# Binding an SCP2 domain at its lysine-bearing helix

A lysine offers a positive charge near the start of a helix in this target, a bacterial SCP2 domain-containing protein. Beside it lie an alanine and two threonines, with leucine, proline and valine side chains on a neighboring helix. The binder is a 72-residue minibinder. None of these binders has been made or tested; structures and binding effects alike are predictions.

Target sequence: MAYKFPSEEWIAEFGKAINANEEYKRTAATWEGDVVLIFKAEPAIGLDEDFCVWADLWHGECREIKKVTLEEAQKAPFVIMGSYANIKQVFQGKLGPAKATTQGKIKVKGNLPTLVRHLKAIEAMIKCAASIPTKFLDE

Starting binder: NKKFKGFMMIVEKFIEMVVKEDKGEGASEEEIIKDVVRLAKYLIKEFGIEDPKEKKETVEKAIEFAKSLINN

The two are predicted to dock like this:
Amino acid sequence: MAYKFPSEEWIAEFGKAINANEEYKRTAATWEGDVVLIFKAEPAIGLDEDFCVWADLWHGECREIKKVTLEEAQKAPFVIMGSYANIKQVFQGKLGPAKATTQGKIKVKGNLPTLVRHLKAIEAMIKCAASIPTKFLDE
Amino acid sequence: NKKFKGFMMIVEKFIEMVVKEDKGEGASEEEIIKDVVRLAKYLIKEFGIEDPKEKKETVEKAIEFAKSLINN
Repeated sequence: MAYKFPSEEWIAEFGKAINANEEYKRTAATWEGDVVLIFKAEPAIGLDEDFCVWADLWHGECREIKKVTLEEAQKAPFVIMGSYANIKQVFQGKLGPAKATTQGKIKVKGNLPTLVRHLKAIEAMIKCAASIPTKFLDE
Repeated sequence: NKKFKGFMMIVEKFIEMVVKEDKGEGASEEEIIKDVVRLAKYLIKEFGIEDPKEKKETVEKAIEFAKSLINN
């Protein structure tokens, strides 16, 4: 079964994949802080509003993952925002997250030194996203 | 100084990731160095490095480190 990207069903599968990934558990063992991912609104592909994903990430586990409002999303200690196309490319492994950030394709808000200490956890999380049977909006 | 040394460790970790990404994409050395310079300038801005000597050192060391990774 393929899950629509992005959707509440897809992000639930993402949380499960994170919790099943031993590399993430190991590399994110010291991580403390909620993370928000924002897909910028893009009506042309059916994304009429910003789609905001809130993940409660703590010591190598995803304790909760859910869709939230943009107002709620802005309260997170870490916020990652991009277009649907850019986020899709990152999660497909077609665009490196470091390169996406430095090219301005992904905007990152939060304590950057803390993020840098956990780059291997970010790589593991991207592998989790890539493992989900996915149906993309633009296909 | 200690703050700058910490910053340079962060720069090197990011360079490792960028070089890995670019090598996986078949990028030339010239393309990789261009991306590494862009990365260094992005981090200088994000970390608020204002000292011209530190800015220059960051870019120079970033290039040197990237070349060491490219050459295996």

Residues numbered above 72 belong to the target, and all others mentioned belong to the binder. Each design is compared with the parent sequence, meaning the best one so far.

## The binder's helices against Thr102 and Leu112

Q: In which direction do Phe14 to Leu, Asp22 to Asn, Leu43 to Ile and Glu46 to Asp together push binding?

A: Downward, the prediction says. In the parent sequence, Phe14 rests on the target's Val116, Asp22 forms a salt bridge with Lys99, Glu46 lies against Leu112, and Leu43 grazes it. The variant has no reliable modelled placement. Smaller side chains and a lost charge could both contribute, but their effects cannot be separated.

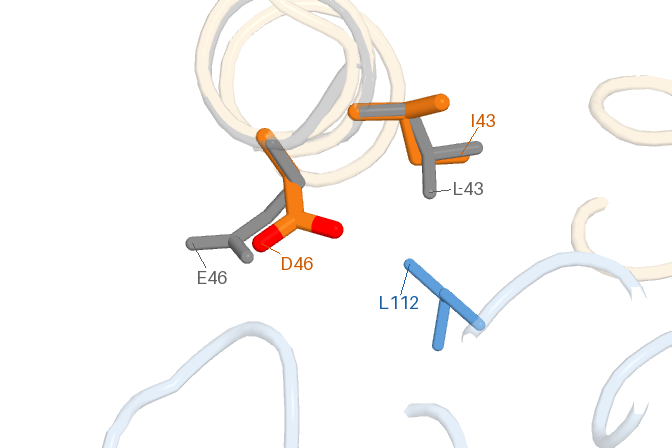
Glu46 to Asp and Leu43 to Ile near target Leu112, overlaid on the parent's pose, with old side chains gray, new ones orange and target residues blue. Throughout, dashed lines are the polar contacts of just the one model drawn; the text follows the consensus of the predictions, so the two can differ.

Q: Is the Tyr42 to Gln variant worth synthesizing if my goal is tighter binding?

A: No, it is predicted to bind much worse. The tyrosine ring covers the target's Thr101 and Thr102, and with glutamine no dependable pose emerges. A flexible amide is probably a poor replacement for a broad ring against the threonine methyl groups.

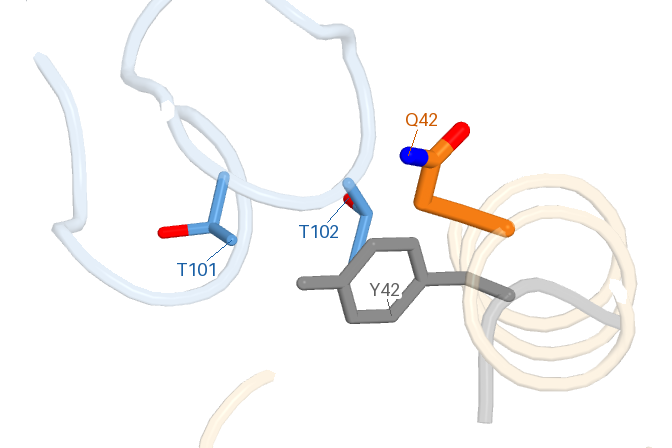
Tyr42 to Gln beside target Thr101 and Thr102.

Q: How does Leu43 to Phe rate as a modification to binding?

A: Highly beneficial, by prediction, and it enters the parent sequence. Leucine only brushes the target's Leu112, and phenylalanine only brushes Leu112 and Thr102. Elsewhere, Phe14 reaches Thr102, Val18 meets Ala98 and Asp35 hydrogen-bonds to Gln103, while Met17 leaves Pro97 and Phe47 leaves Pro113. The larger ring may work indirectly, by adjusting how the binder's helices sit.

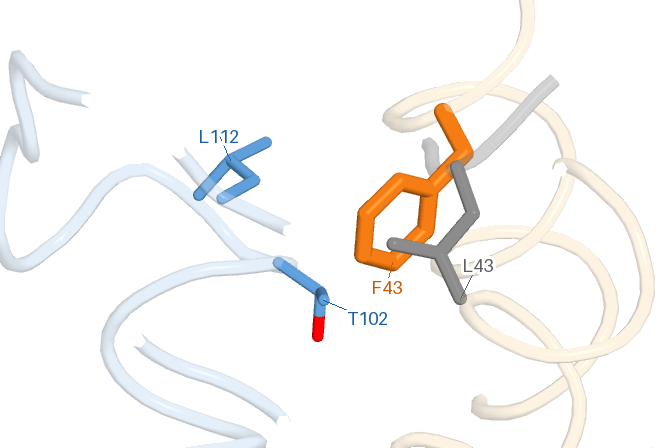
Leu43 to Phe with target Thr102 and Leu112.

## The first helix along Ala98 and Leu119

Q: Is binding diminished in the variant with Met17 to Tyr, Glu21 to Gln and Phe43 to Ile?

A: Yes, the predicted drop is large. Tyr17 keeps methionine's contacts with the target's Ala98 and Leu119 and adds Glu123. However, Gln21 loses glutamate's hydrogen bonds to the backbone of Ala98 and Lys99. Backbone NH groups at the start of a helix suit a negative carboxylate, so a neutral amide may hold less well. Ile43 makes no lasting contact, and the contacts that arrived with Phe43 disappear.

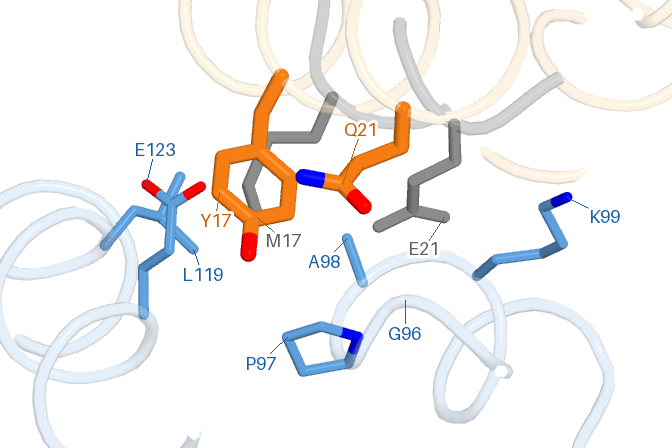
Met17 to Tyr and Glu21 to Gln near target Gly96, Ala98, Lys99, Leu119 and Glu123.

Q: Is it true that Lys13 to Leu, Met17 to Gln and Phe47 to Leu would leave binding unaffected?

A: No, predicted binding rises, and all three join the parent sequence. Leu13 replaces a charged side chain with a nonpolar one against the target's Val116. Gln17 still lies on Ala98 and Leu119, adding Pro97 and hydrogen bonds to Glu123 and the Ala98 backbone. Leu47 touches Pro113 as well as Leu112. Meanwhile, Glu21 shifts its backbone bonding from Ala98 and Lys99 to Gly96. The gain belongs to the set as a whole.

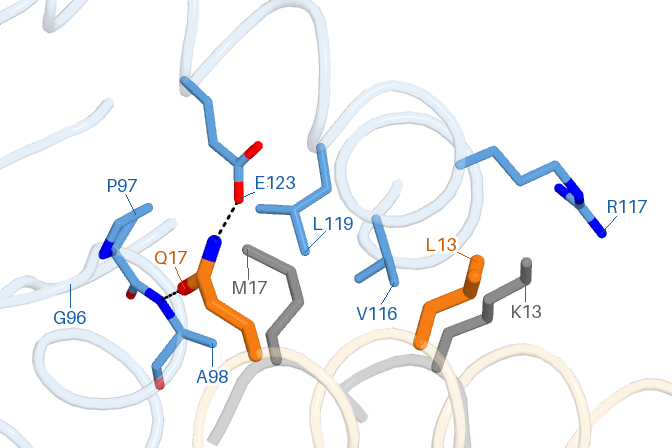
Met17 to Gln and Lys13 to Leu near target Pro97, Ala98, Val116, Leu119 and Glu123.

## The threonine pair and its surroundings

Q: Does binding rise after Lys23 to Leu, Leu39 to Ala, Tyr42 to Gln and Asn72 to Gln?

A: No, computed binding falls. Positions 23 and 72 have no stable target contact before or after, and Ala39 still meets the target's Thr102. Gln42 only skims the threonines and gives up tyrosine's contact with Leu112, while Phe14 loses Thr101 and Leu119. Thinner central packing is a plausible cause.

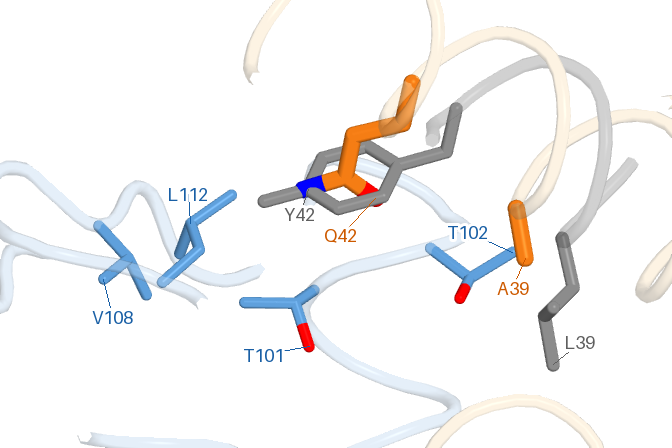
Tyr42 to Gln and Leu39 to Ala near target Thr101, Thr102 and Leu112.

Q: Which way does Tyr42 to Gln alone push binding in the present parent sequence?

A: Sharply downward, as modelled. Tyrosine here spans the target's Thr101, Thr102 and Leu112, and without it the binder finds no convincing position. The ring again appears important, though the contacts do not explain why the preceding design suffers less with the same substitution.

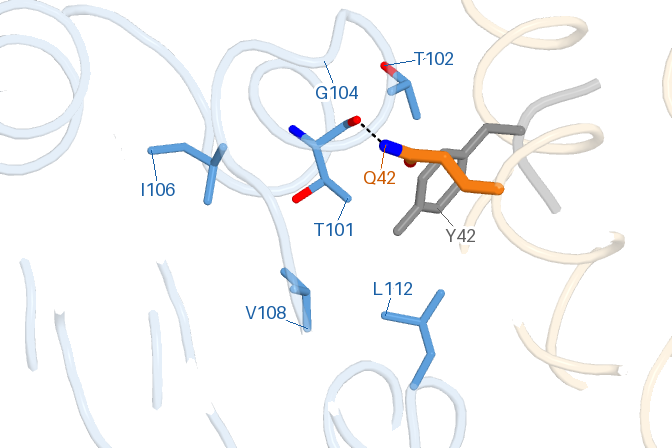
Tyr42 to Gln amid target Thr101, Thr102, Val108 and Leu112.

Q: For tighter binding, is it worth synthesizing the variant with Ile10 to Trp, Glu21 to His, Leu39 to Ala and Leu47 to Val?

A: No, much weaker binding is expected. In the parent sequence, Ile10 lies against the target's Pro113, Val116 and Arg117, and Glu21 bonds to the Gly96 backbone. Leu39 covers Thr102, and Leu47 covers Leu112 and Pro113. The variant's pose is too uncertain to read, so crowding by tryptophan, loss of the carboxylate and gaps from smaller side chains all remain possible.

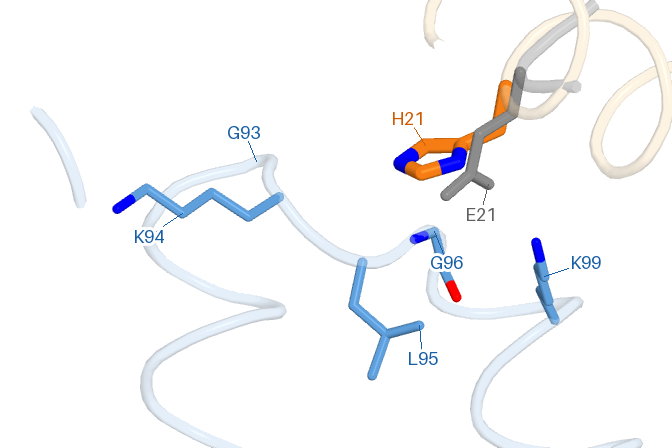
Glu21 to His near target Lys94, Leu95, Gly96 and Lys99.

## The loop facing Lys99

Q: How would you rate Ala27 to Asp for binding?

A: Very harmful, according to the prediction. Alanine in this binder loop has no regular partner, whereas aspartate forms a salt bridge with the target's Lys99. Lys20 also pairs with Glu123, but Val18 leaves Lys99, and Gln17 loses Pro97 and its bond to the Ala98 backbone. These shifts do not clearly explain so large a drop. An added salt bridge does not guarantee a better design.

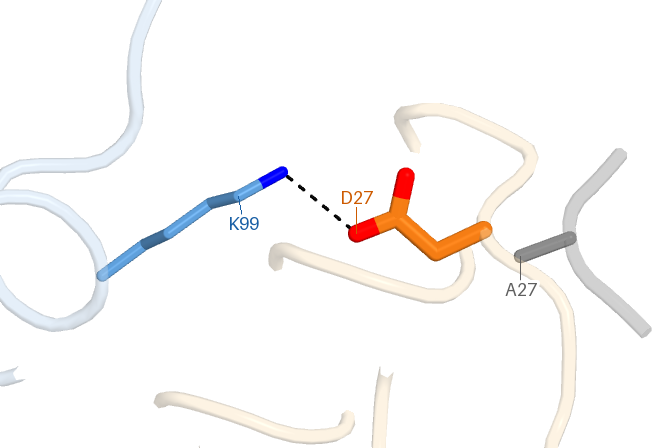
Ala27 to Asp beside target Lys99.

## The central aromatic side chains

Q: Do Leu13 to His, Phe14 to Leu, Asp22 to Pro and Tyr42 to Leu diminish binding?

A: Yes, greatly, in the prediction, and the binder docks differently. Phe14 originally spans the target's Ala98, Thr101, Thr102, Val116 and Leu119, but Leu14 lands on Leu112 and Pro113. His13 moves from Val116 to Leu112, and Leu42 moves to Ala98 and Leu119. Pro22 gives up the Lys99 salt bridge and may distort its helix. Removing both rings probably helps unseat the binder.

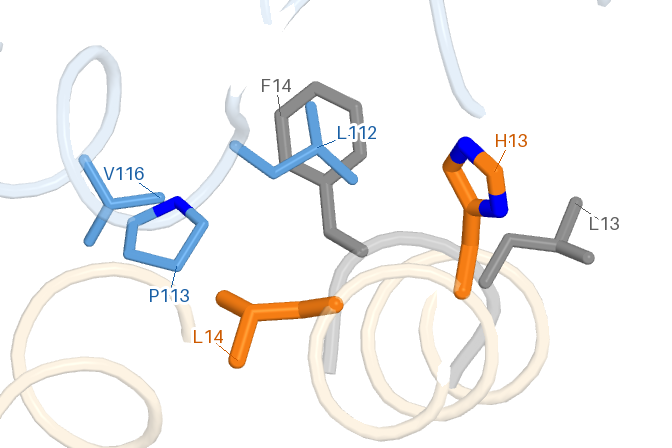
Phe14 to Leu and Leu13 to His near target Leu112, Pro113 and Val116, with the old binder overlaid on the new pose.

Q: Would Phe14 to Tyr leave binding unaffected?

A: No, predicted binding drops steeply. Tyrosine hydrogen-bonds to the backbone of the target's Val116 and retains Leu119, but loses Ala98 and both threonines. Ile10 also leaves Pro113, and Leu13 leaves Val116. In this parent sequence, accommodating the hydroxyl seems to pull the ring out of place.

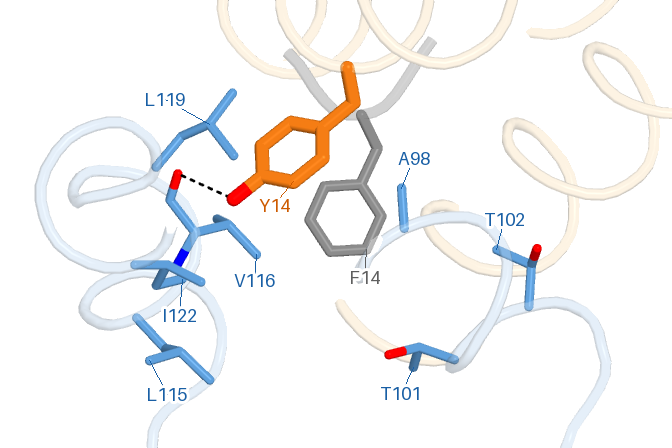
Phe14 to Tyr among target Ala98, Thr101, Thr102, Val116 and Leu119.

Q: Is there a rise in binding after Arg38 to His, Leu39 to Arg and Tyr42 to Trp?

A: No, a large fall is predicted. Trp42 keeps tyrosine's partners, but His38 loses arginine's hold on the target's Gln103. Arg39 adds hydrogen bonds to Thr102 and the Ala98 backbone, yet puts a positive charge close to Lys99. That repulsion may contribute, along with Phe14 slipping off Thr101 and Leu119.

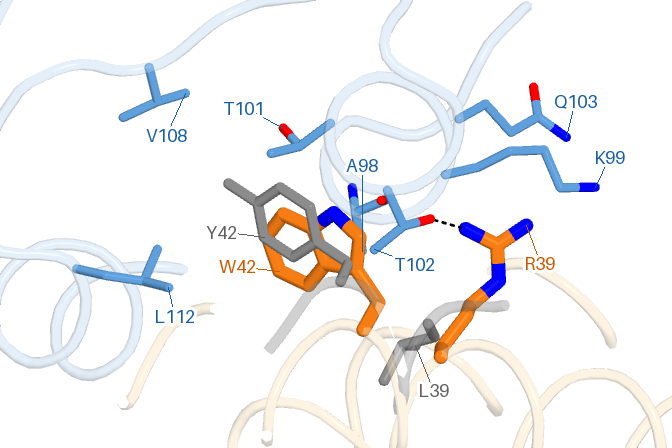
Tyr42 to Trp and Leu39 to Arg near target Ala98, Lys99, Thr101, Thr102 and Leu112.

## The polar rim and the center it surrounds

Q: In which direction do Val18 to Leu, Asp22 to Glu, Ala27 to Asp and Glu46 to Arg move binding?

A: Upward, by prediction, and all four pass into the parent sequence. Leu18 extends valine's reach from the target's Ala98 and Lys99 to Thr102. Glu22 rests against Lys99 without aspartate's salt bridge, while Asp27 forms one. Arg46 stays on Leu112 and adds hydrogen bonds to the backbone of Val108 and Gly110, a natural role for a long donor side chain. Since Asp27 fares badly alone, its companions either offset its cost or change its setting.

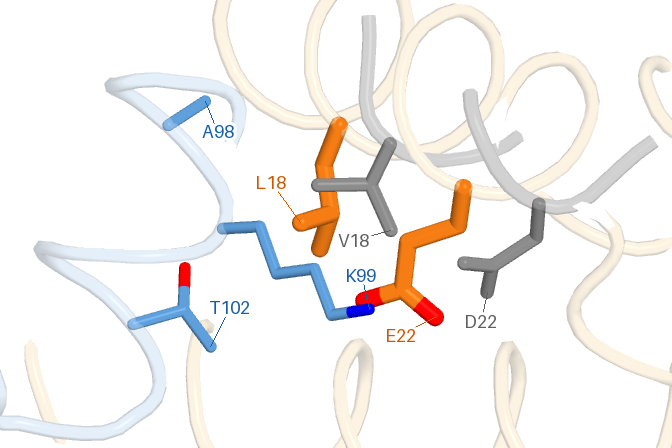
Val18 to Leu and Asp22 to Glu with target Ala98, Lys99 and Thr102.

Q: Is Phe14 to Tyr worth synthesizing in this parent sequence if I want tighter binding?

A: Probably not; predicted binding is about the same, and phenylalanine stays. The ring keeps the target's Ala98 and Val116 but gives up Thr101 and Leu119. This time tyrosine hydrogen-bonds to Thr102 and the Ala98 backbone, which may repay the lost packing. The same substitution can fare differently as its neighbors change.

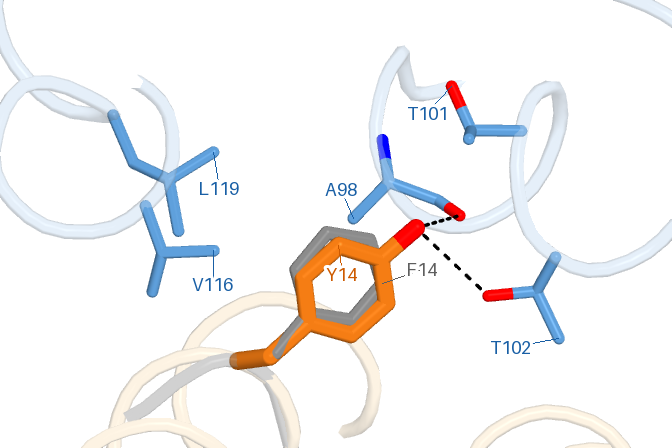
Phe14 to Tyr with target Ala98, Thr101, Thr102, Val116 and Leu119.

Q: How does Glu21 to Tyr rate as a change to binding?

A: Severely harmful, the modelling suggests. Glutamate nestles against the target's Gly96, Pro97 and Ala98 and accepts backbone hydrogen bonds from Ala98 and Lys99. With tyrosine, no trustworthy pose appears. A bulky neutral ring probably cannot cap the start of this helix as a carboxylate does.

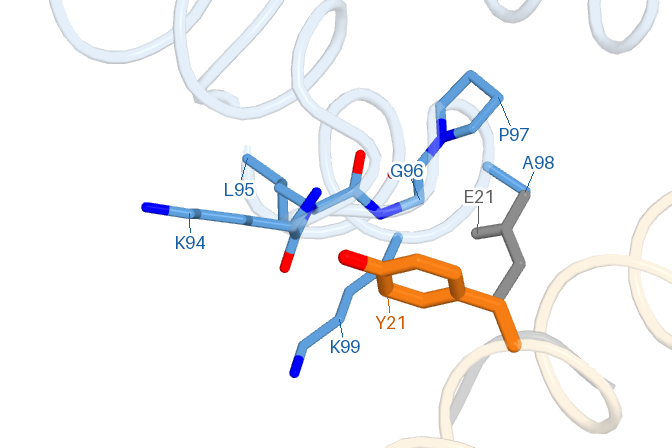
Glu21 to Tyr, overlaid on the parent's pose, near target Gly96, Pro97, Ala98 and Lys99.

Q: Is binding diminished by Phe14 to Tyr, Lys20 to Met, Glu21 to Lys and Leu47 to Val?

A: Yes, predicted binding is far weaker, and the placement is unresolved. Met20 cannot keep lysine's salt bridge to the target's Glu123, and Val47 has less reach toward Pro113. Lys21 reverses the charge at a position facing the backbone near Lys99. Tyr14 alone is tolerated in this parent sequence, so suspicion falls on the other substitutions or their combination.

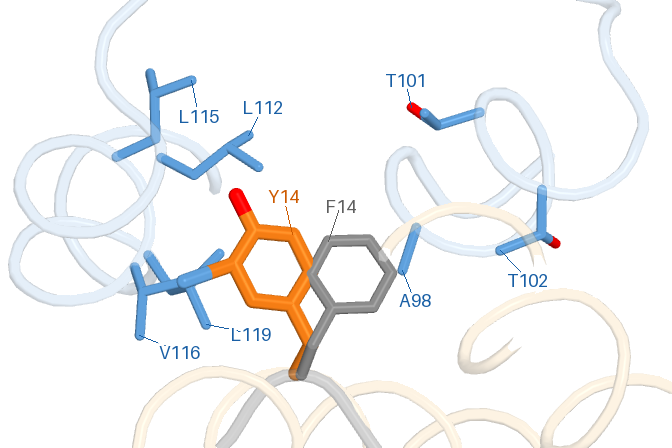
Phe14 to Tyr near target Ala98, Thr101, Thr102, Val116 and Leu119.

## The interface as a whole

The best design is the one that introduces Leu18, Glu22, Asp27 and Arg46, on top of Phe43, Leu13, Gln17 and Leu47. Its modelled interface is confident, and its predicted binding is far better than the starting binder's.

Final binder: NKKFKGFMMIVELFIEQLVKEEKGEGDSEEEIIKDVVRLAKYFIKRLGIEDPKEKKETVEKAIEFAKSLINN

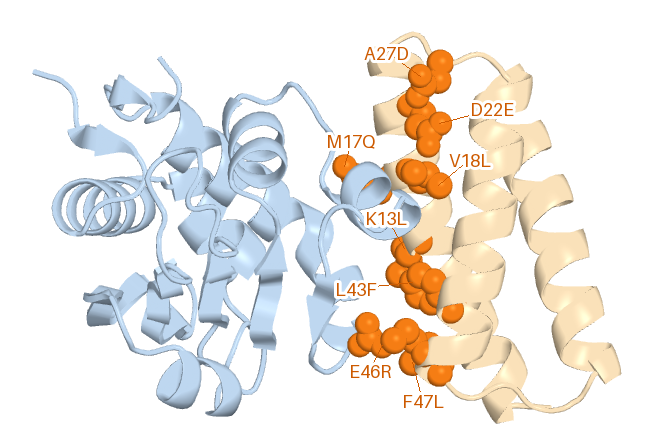
The final complex, with the target pale blue, the binder pale orange and side chains that differ from the start as orange spheres.

The predictions favor an aromatic center: Phe14 across the target's Ala98, Thr101, Val116 and Leu119, Tyr42 against Thr101 and Leu112, and Phe43 beside Leu112 and Val116. Aliphatic side chains surround it, with Ile10, Leu13 and Leu47 on the Pro113 and Val116 patch and Leu18 over Ala98 and Thr102.

At the rim, they favor Glu21 on the backbone of Ala98 and Lys99. Glu25 and Asp27 pair with Lys99, Lys20 pairs with Glu123, and Arg46 reaches the backbone of Val108 and Gly110, although none of these is shown to help by itself.

The predictions argue against removing the ring at binder position 42 or replacing Glu21, and more tentatively against shrinking Phe14 or Phe43 or placing positive charge near the target's Lys99. They favor an extra hydrogen bond or salt bridge only when the surrounding fit supports it.